# Fitting a minibinder to a Streptomyces AbiEi antitoxin

A binder at this site must satisfy an exposed strand's backbone, cover greasy side chains and accommodate several arginines, all at once. The target is an AbiEi antitoxin, a transcriptional regulator from a Streptomyces type IV toxin-antitoxin system.

Target sequence: MTATIETKGCLDVTARRDSLLTLVREGSRRPVTTKRAQDLYSVTPWSGIGRNAARRDLRDLARRGQLLGVTVDGQRAYLLTPKVVWRHPGGRIRPELALLQAIANEGGEWTPGRAKVVMRRALGTNVYRSVAQRHLDNLHRDGLVELHSERPGHCYYTSLIEGGAA

Starting 86-residue minibinder: QPPKFELPKVDGKLVSSKEFKVDGQTFTVSLYRDSKGKYTAVVSDKDDKALAYLIFESDNKISLEFKEDMTFKEILEFIKNSLLLQ

Computed backbone of the complex, before any changes:
Amino acid sequence: MTATIETKGCLDVTARRDSLLTLVREGSRRPVTTKRAQDLYSVTPWSGIGRNAARRDLRDLARRGQLLGVTVDGQRAYLLTPKVVWRHPGGRIRPELALLQAIANEGGEWTPGRAKVVMRRALGTNVYRSVAQRHLDNLHRDGLVELHSERPGHCYYTSLIEGGAA
Amino acid sequence: QPPKFELPKVDGKLVSSKEFKVDGQTFTVSLYRDSKGKYTAVVSDKDDKALAYLIFESDNKISLEFKEDMTFKEILEFIKNSLLLQ
Repeated sequence: MTATIETKGCLDVTARRDSLLTLVREGSRRPVTTKRAQDLYSVTPWSGIGRNAARRDLRDLARRGQLLGVTVDGQRAYLLTPKVVWRHPGGRIRPELALLQAIANEGGEWTPGRAKVVMRRALGTNVYRSVAQRHLDNLHRDGLVELHSERPGHCYYTSLIEGGAA
Repeated sequence: QPPKFELPKVDGKLVSSKEFKVDGQTFTVSLYRDSKGKYTAVVSDKDDKALAYLIFESDNKISLEFKEDMTFKEILEFIKNSLLLQ
């Protein structure tokens, strides 16, 4: 039981955001606002966290795919991102959803070439590499995948949705 | 050939419903609870035609099936509004 002000000095933002996510998972399923995130932090070493920092934490978790952004009565809030399991391959699925589902289920490294193949199978139509690239970029912009581009010629995306394939 | 969409038999009680809009089109999501306490959400269009259903398998897991002509935006909003309704 060492949650003193001294131990509250843990400045690891990753640990802070992990704590918030855990508290969201354990708490009410109601949407999480910035205010509620601050309230959740009040029982942690980060009690008294500023509104801007809490907002950034929620946005980062959403960018990472762990939260799903919603608008409730004109205000931004967040829900836990559920694992989505198709009951069976249904009819035609829009390209980005088909791609997102494959990324979540299969995990691993995703290139436009891999995405193209998966989308062609799911949609039953030709999908150009450039179209697959655009959908990966859209998922990246929405915080659902992470781009890895450290090496020229070895660029790929990985899933940010916790729980991966299942 | 992919399986054709079929609306499941919804044998539970209507618990709640709400409307939502996507690009000016109005949809209704209806939440049902069966005798075992399992929840199912059904989305329908303005003419009360069922377009998709979502089964709450556990607190953080859903199963989803929808008609082939629904857009990604519509499906995402269906998921969001189903989660909000539960």

All structures and binding outcomes here were computed, not measured. Initially, the binder's fifth strand paired with the target strand around Val85, while its helix lay against neighbouring hydrophobic residues.

## 1. Asn60Ser/Lys61Leu

Binder Asn60 paired backbones with target Lys83, and binder Lys61 rested against target Lys83 and Val85. The variant brought a large loss of predicted affinity. No reliable pose emerged; either swap may have disturbed the start of the strand pairing.

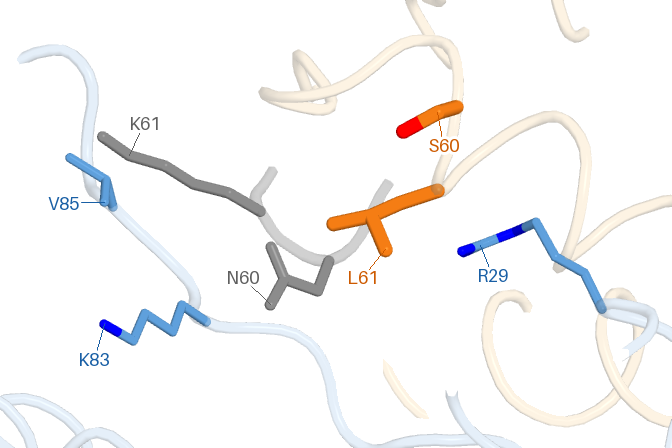
Asn60Ser/Lys61Leu overlaid on the earlier pose near target Arg29, Lys83 and Val85, with old side chains gray, new ones orange and target residues blue. Here and below, any dashes link polar atoms that lie close in one sampled model; the text follows the consensus of the predictions, so the two can differ.

## 2. Asp59Phe/Lys80Arg

The backbone of binder Asp59 hydrogen-bonded to target Arg29. Binder Lys80 lay across target Leu68 and Val70, hydrogen-bonding to the Gly69 backbone. This form was predicted to grip far less tightly. It had no dependable placement. Arginine's broader tip may have fitted poorly, but Phe59 could equally have been responsible.

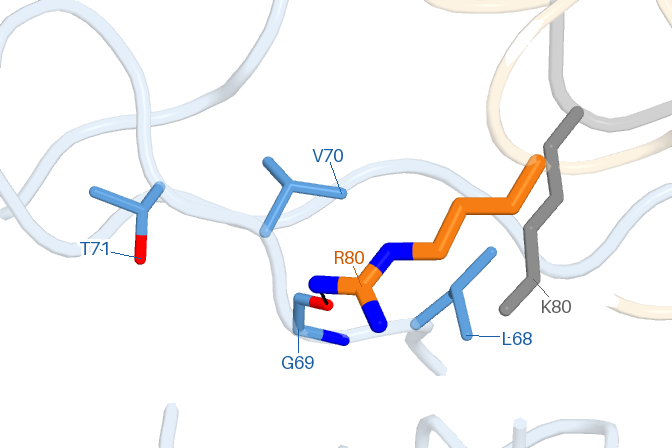
Lys80Arg beside target Leu68, Gly69, Val70 and Thr71.

## 3. Pro3Tyr/Asp69Asn/Leu83Ile

Binder Pro3 grazed target Gly90 and Gly91, Asp69 brushed target Arg94, and Leu83 sat against target Leu79 and Pro82. The swaps made little difference to predicted binding and were dropped. Tyr3 reached target His88, while Asn69 and Ile83 kept the old contacts, suggesting that this hydrophobic patch accepted either isomer.

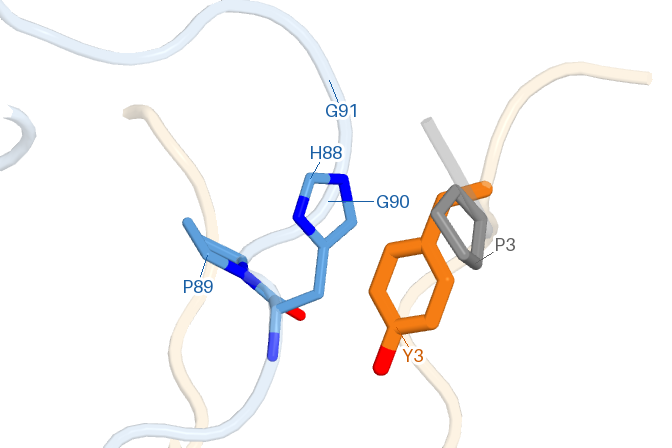
Pro3Tyr near target His88, Pro89, Gly90 and Gly91.

## 4. Lys4Phe/Glu57Tyr

Binder Lys4 had no persistent partner, and Glu57 only skimmed target Arg87. The variant was predicted to bind about as well as the starting design, which stayed. Neither new ring engaged the target. Binder Asn60 gained contacts with target Leu80 and Thr81, and Phe5 with Pro89, perhaps offsetting the departure of binder Tyr53 and Ser63 from Arg87.

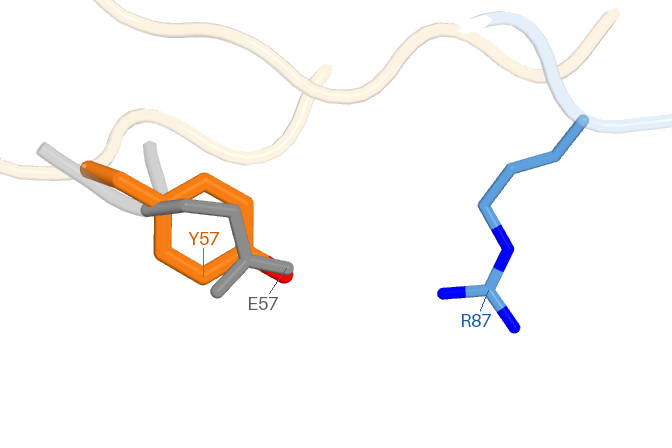
Glu57Tyr with target Arg87.

## 5. Tyr53Phe/Asp59Glu/Glu68Gln

Binder Tyr53 leaned on target Arg87, Asp59 offered its backbone to Arg29, and Glu68 brushed Arg92. Predicted binding was on par with the start, and the swaps were not kept. The longer Glu59 formed a salt bridge with Arg29, but Phe53 and Gln68 lost touch with the target, so gains and losses may have cancelled.

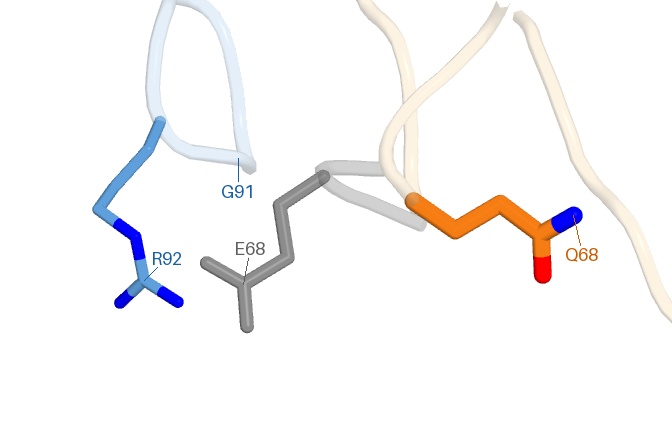
Glu68Gln near target Gly91 and Arg92.

## 6. Phe66Glu

Binder Phe66, on the pairing strand, nestled against target Trp86 and Leu97. This single swap caused a steep fall in predicted affinity. No credible complex remained. A carboxylate was probably a poor substitute for a ring on this hydrophobic surface, despite the arginines nearby.

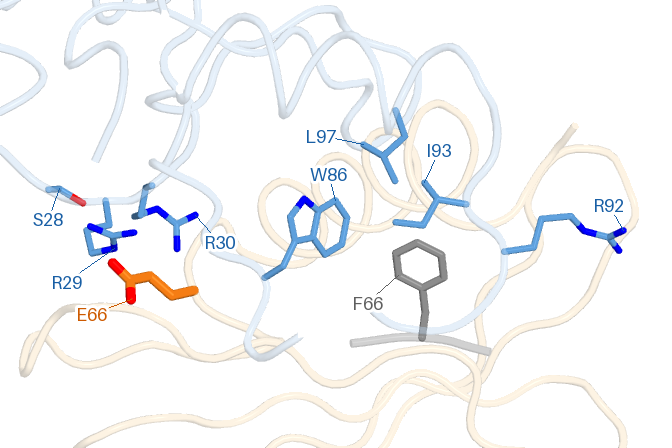
Phe66Glu overlaid on the earlier pose, among target residues including Trp86, Arg92 and Leu97.

## 7. Ser44Arg/Lys67Ala

Neither binder Ser44, in the third strand, nor Lys67, in a loop, touched the target consistently. This form was predicted to grip more tightly and became the best design so far. The new residues made no steady contact either, but binder Asp59 gained a salt bridge with target Arg29, and Glu68 settled against Arg94. The effect was presumably indirect and cannot be assigned to either swap.

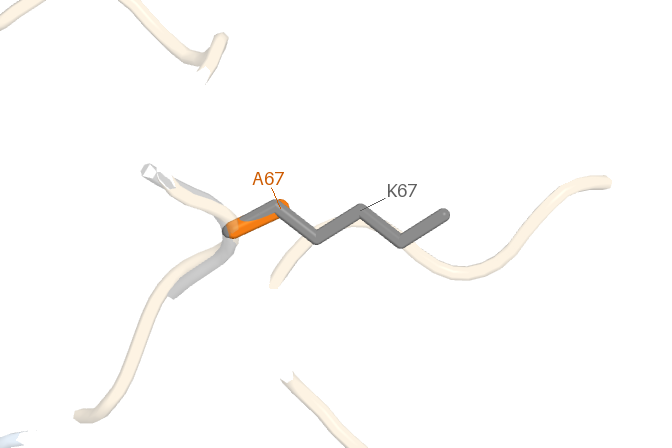
Lys67Ala, with the old binder overlaid on the new pose and no target residue close enough to draw.

## 8. Leu64Trp/Glu65Leu/Phe66Asp

Binder Leu64 paired backbones with target Val85 and Arg87 and touched Trp86. Glu65 met target Pro89, and Phe66 covered Trp86 and Leu97. The swaps made predicted binding far weaker than that of the best design so far. The pose became uncertain. Asp66 echoed the earlier glutamate, although crowding by Trp64 or removal of the Glu65 charge could also have contributed.

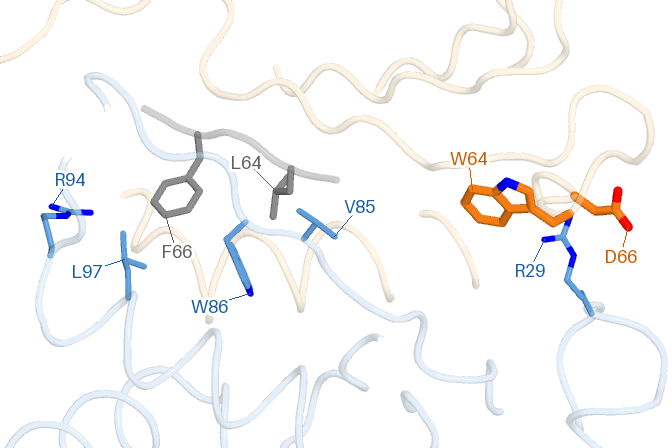
Leu64Trp and Phe66Asp overlaid on the earlier pose near target Arg29, Val85, Trp86, Arg94 and Leu97.

## 9. Ser16Ala/Ser58Gly/Ser63Ile

Binder Ser16 and Ser58 had no lasting target contacts, while Ser63 touched and hydrogen-bonded to target Arg87. The variant was a better predicted binder than the best design so far, and replaced it. Ile63 still lay against Arg87. Binder Asn60 gained a hydrogen bond to the target's Thr81 backbone and contact with Pro82, while the Asp59 salt bridge disappeared. Isoleucine suits strands and may have complemented arginine's aliphatic stem, but its contribution was not isolated.

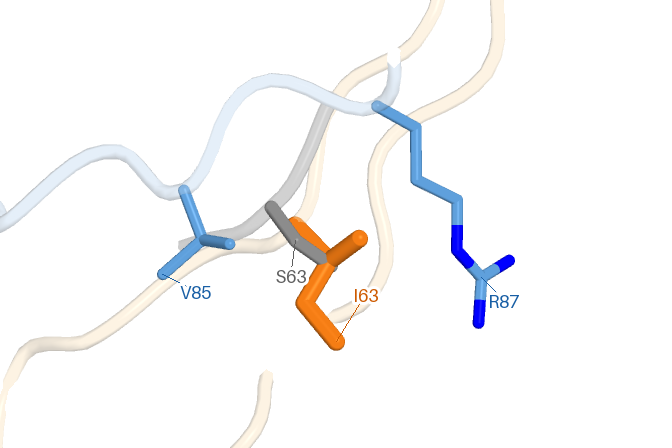
Ser63Ile beside target Val85 and Arg87.

## 10. Asn60Ile

Binder Asn60 now touched target Leu80 and Pro82 and hydrogen-bonded to the Thr81 and Lys83 backbones. Predicted binding with isoleucine was far weaker than that of the best design so far. No convincing pose survived. Isoleucine cannot replace the amide's hydrogen bonding, and its branching may have strained the loop.

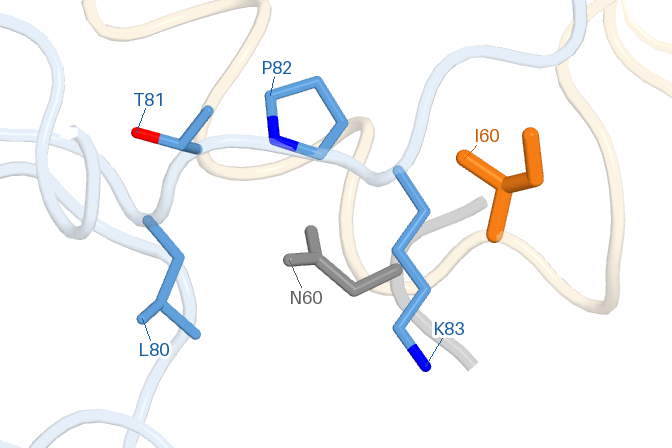
Asn60Ile overlaid on the earlier pose beside target Leu80, Thr81, Pro82 and Lys83.

## 11. Leu64Gln/Glu65Asp/Phe72Tyr

Binder Leu64 contacted target Val84 and Trp86 within the strand pairing, and Glu65 touched Arg87. Helical Phe72 sat among target Leu97, Leu100, Leu139 and Leu144. The candidate showed a large loss of predicted affinity. It lacked a trustworthy pose. Gln64 and Tyr72 both introduced polar groups into greasy surroundings, a plausible cause, though Asp65 cannot be excluded.

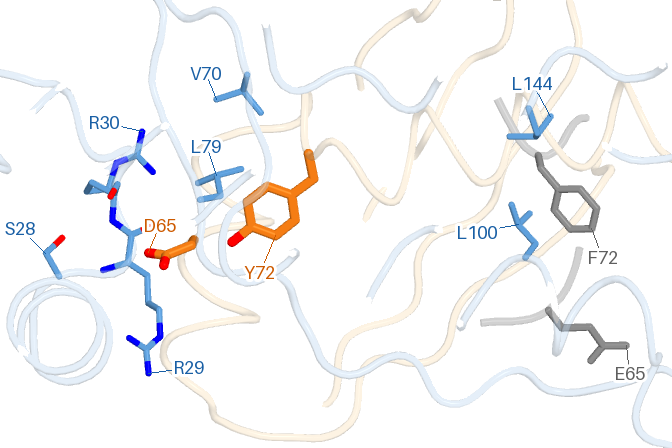
Phe72Tyr and Glu65Asp overlaid on the earlier pose, with target residues including Arg29, Leu100 and Leu144.

## 12. Tyr53Trp/Ile75Leu/Lys80Trp

Binder Tyr53 hydrogen-bonded to target Arg87, Ile75 touched Trp86, and Lys80 spanned Leu68 and Val70 while bonding to the Gly69 backbone. This form was predicted to hold the target much less tightly. Its placement was unresolved. The bulky tryptophans may have disrupted those hydrogen bonds, but no swap was tested alone.

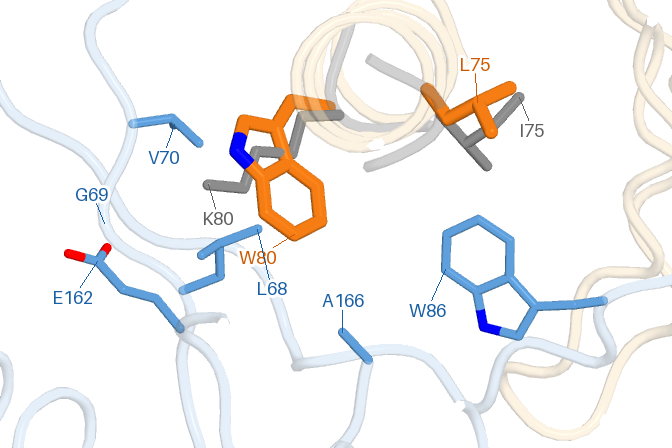
Lys80Trp and Ile75Leu near target residues including Leu68, Gly69, Val70 and Trp86.

## 13. Lys73Arg

Binder Lys73, on the helix, made only glancing contact with target Leu144. Arginine made predicted binding stronger, giving a new best design so far. It formed a salt bridge with target Asp142 and a hydrogen bond to the Arg141 backbone. The guanidinium's reach and multiple donors probably outweighed repulsion from Arg141's nearby charge.

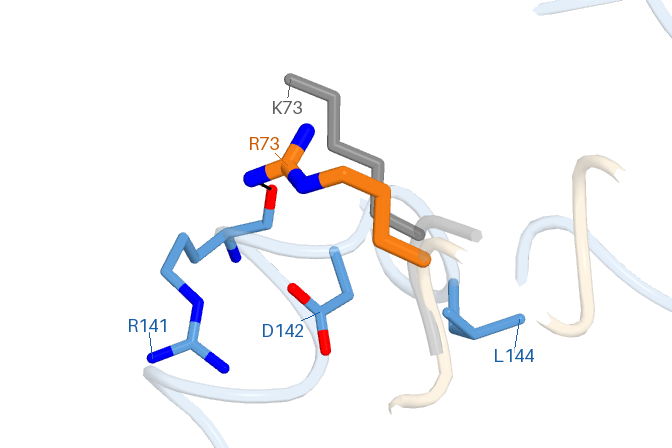
Lys73Arg beside target Arg141, Asp142 and Leu144.

## 14. Phe66Val/Glu68Tyr

Binder Phe66 contacted target Trp86, Arg94 and Leu97, its backbone bonding to Arg94. Glu68 touched Arg94 and formed a salt bridge with target Arg92. The variant was a worse predicted binder than the best design so far. Val66 left Trp86 and only grazed Leu97. Tyr68 lay against Arg94 and bonded to it through its backbone, but the salt bridges from positions 68 and 73 vanished. Valine was probably too small, though the lost charge pairs may also have mattered.

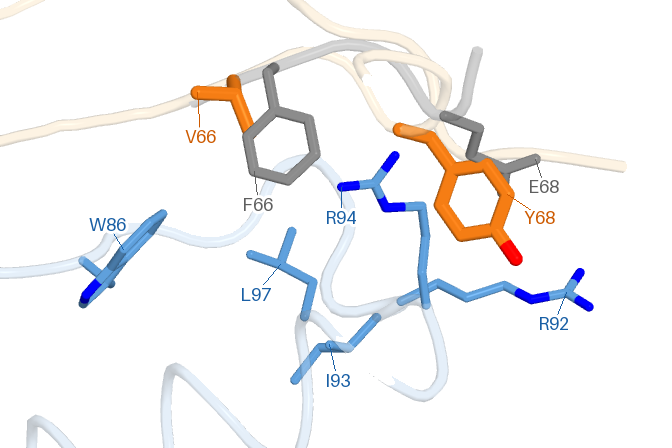
Phe66Val/Glu68Tyr among target Trp86, Arg92, Ile93, Arg94 and Leu97.

## 15. Asn60Tyr/Glu65Gln/Glu68Asp

Binder Asn60 held the target's Leu80–Lys83 segment, Glu65 touched Arg87 and Pro89, and Glu68 paired with Arg92. Predicted binding was far weaker than that of the best design so far. No stable placement was found. Like serine and isoleucine, tyrosine may have failed to match asparagine's shape and bonding, although the other swaps clouded the interpretation.

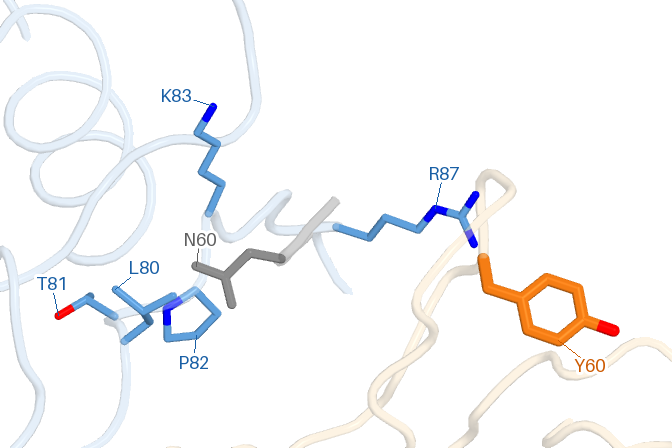
Asn60Tyr overlaid on the earlier pose near target Leu80, Thr81, Pro82, Lys83 and Arg87.

## What this target wants

The best design was candidate 13, carrying Ser16Ala/Ser44Arg/Ser58Gly/Ser63Ile/Lys67Ala/Lys73Arg. Its interface was confidently modelled, and its predicted binding far exceeded that of the start.

Final sequence: QPPKFELPKVDGKLVASKEFKVDGQTFTVSLYRDSKGKYTAVVRDKDDKALAYLIFEGDNKIILEFAEDMTFREILEFIKNSLLLQ

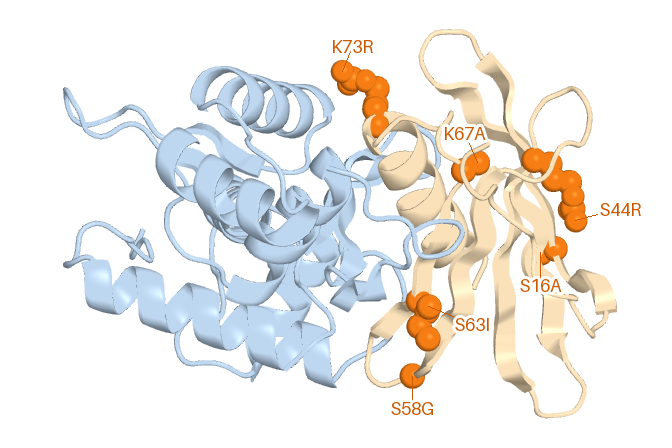
The final complex, with the target pale blue, the binder pale orange and side chains differing from the start as orange spheres.

The predictions favored a binder strand pairing with target Lys83, Val85 and Arg87, led in by the compact amide of Asn60. Binder Ile62, Leu64, Phe66 and Ile75 supplied hydrophobic cover along the target's Pro82–Trp86 stretch, and Ile63 lay against Arg87. On the helix, Phe72 occupied the target's leucine cluster, while Leu83 and Leu84 covered target Leu79.

Around this core, the predictions favored arginine at binder position 73, facing target Asp142. Binder Glu68, Tyr53 and Lys80 provided polar links to target Arg92, Arg87 and the Gly69 backbone, although the first two could be altered together at little apparent cost.

The clearest things to avoid were an acid at binder position 66 and isoleucine at 60. Shrinking Phe66, adding polarity at 64 or 72, and enlarging Leu64 or Lys80 also accompanied weaker predicted binding, but only in combination with other swaps.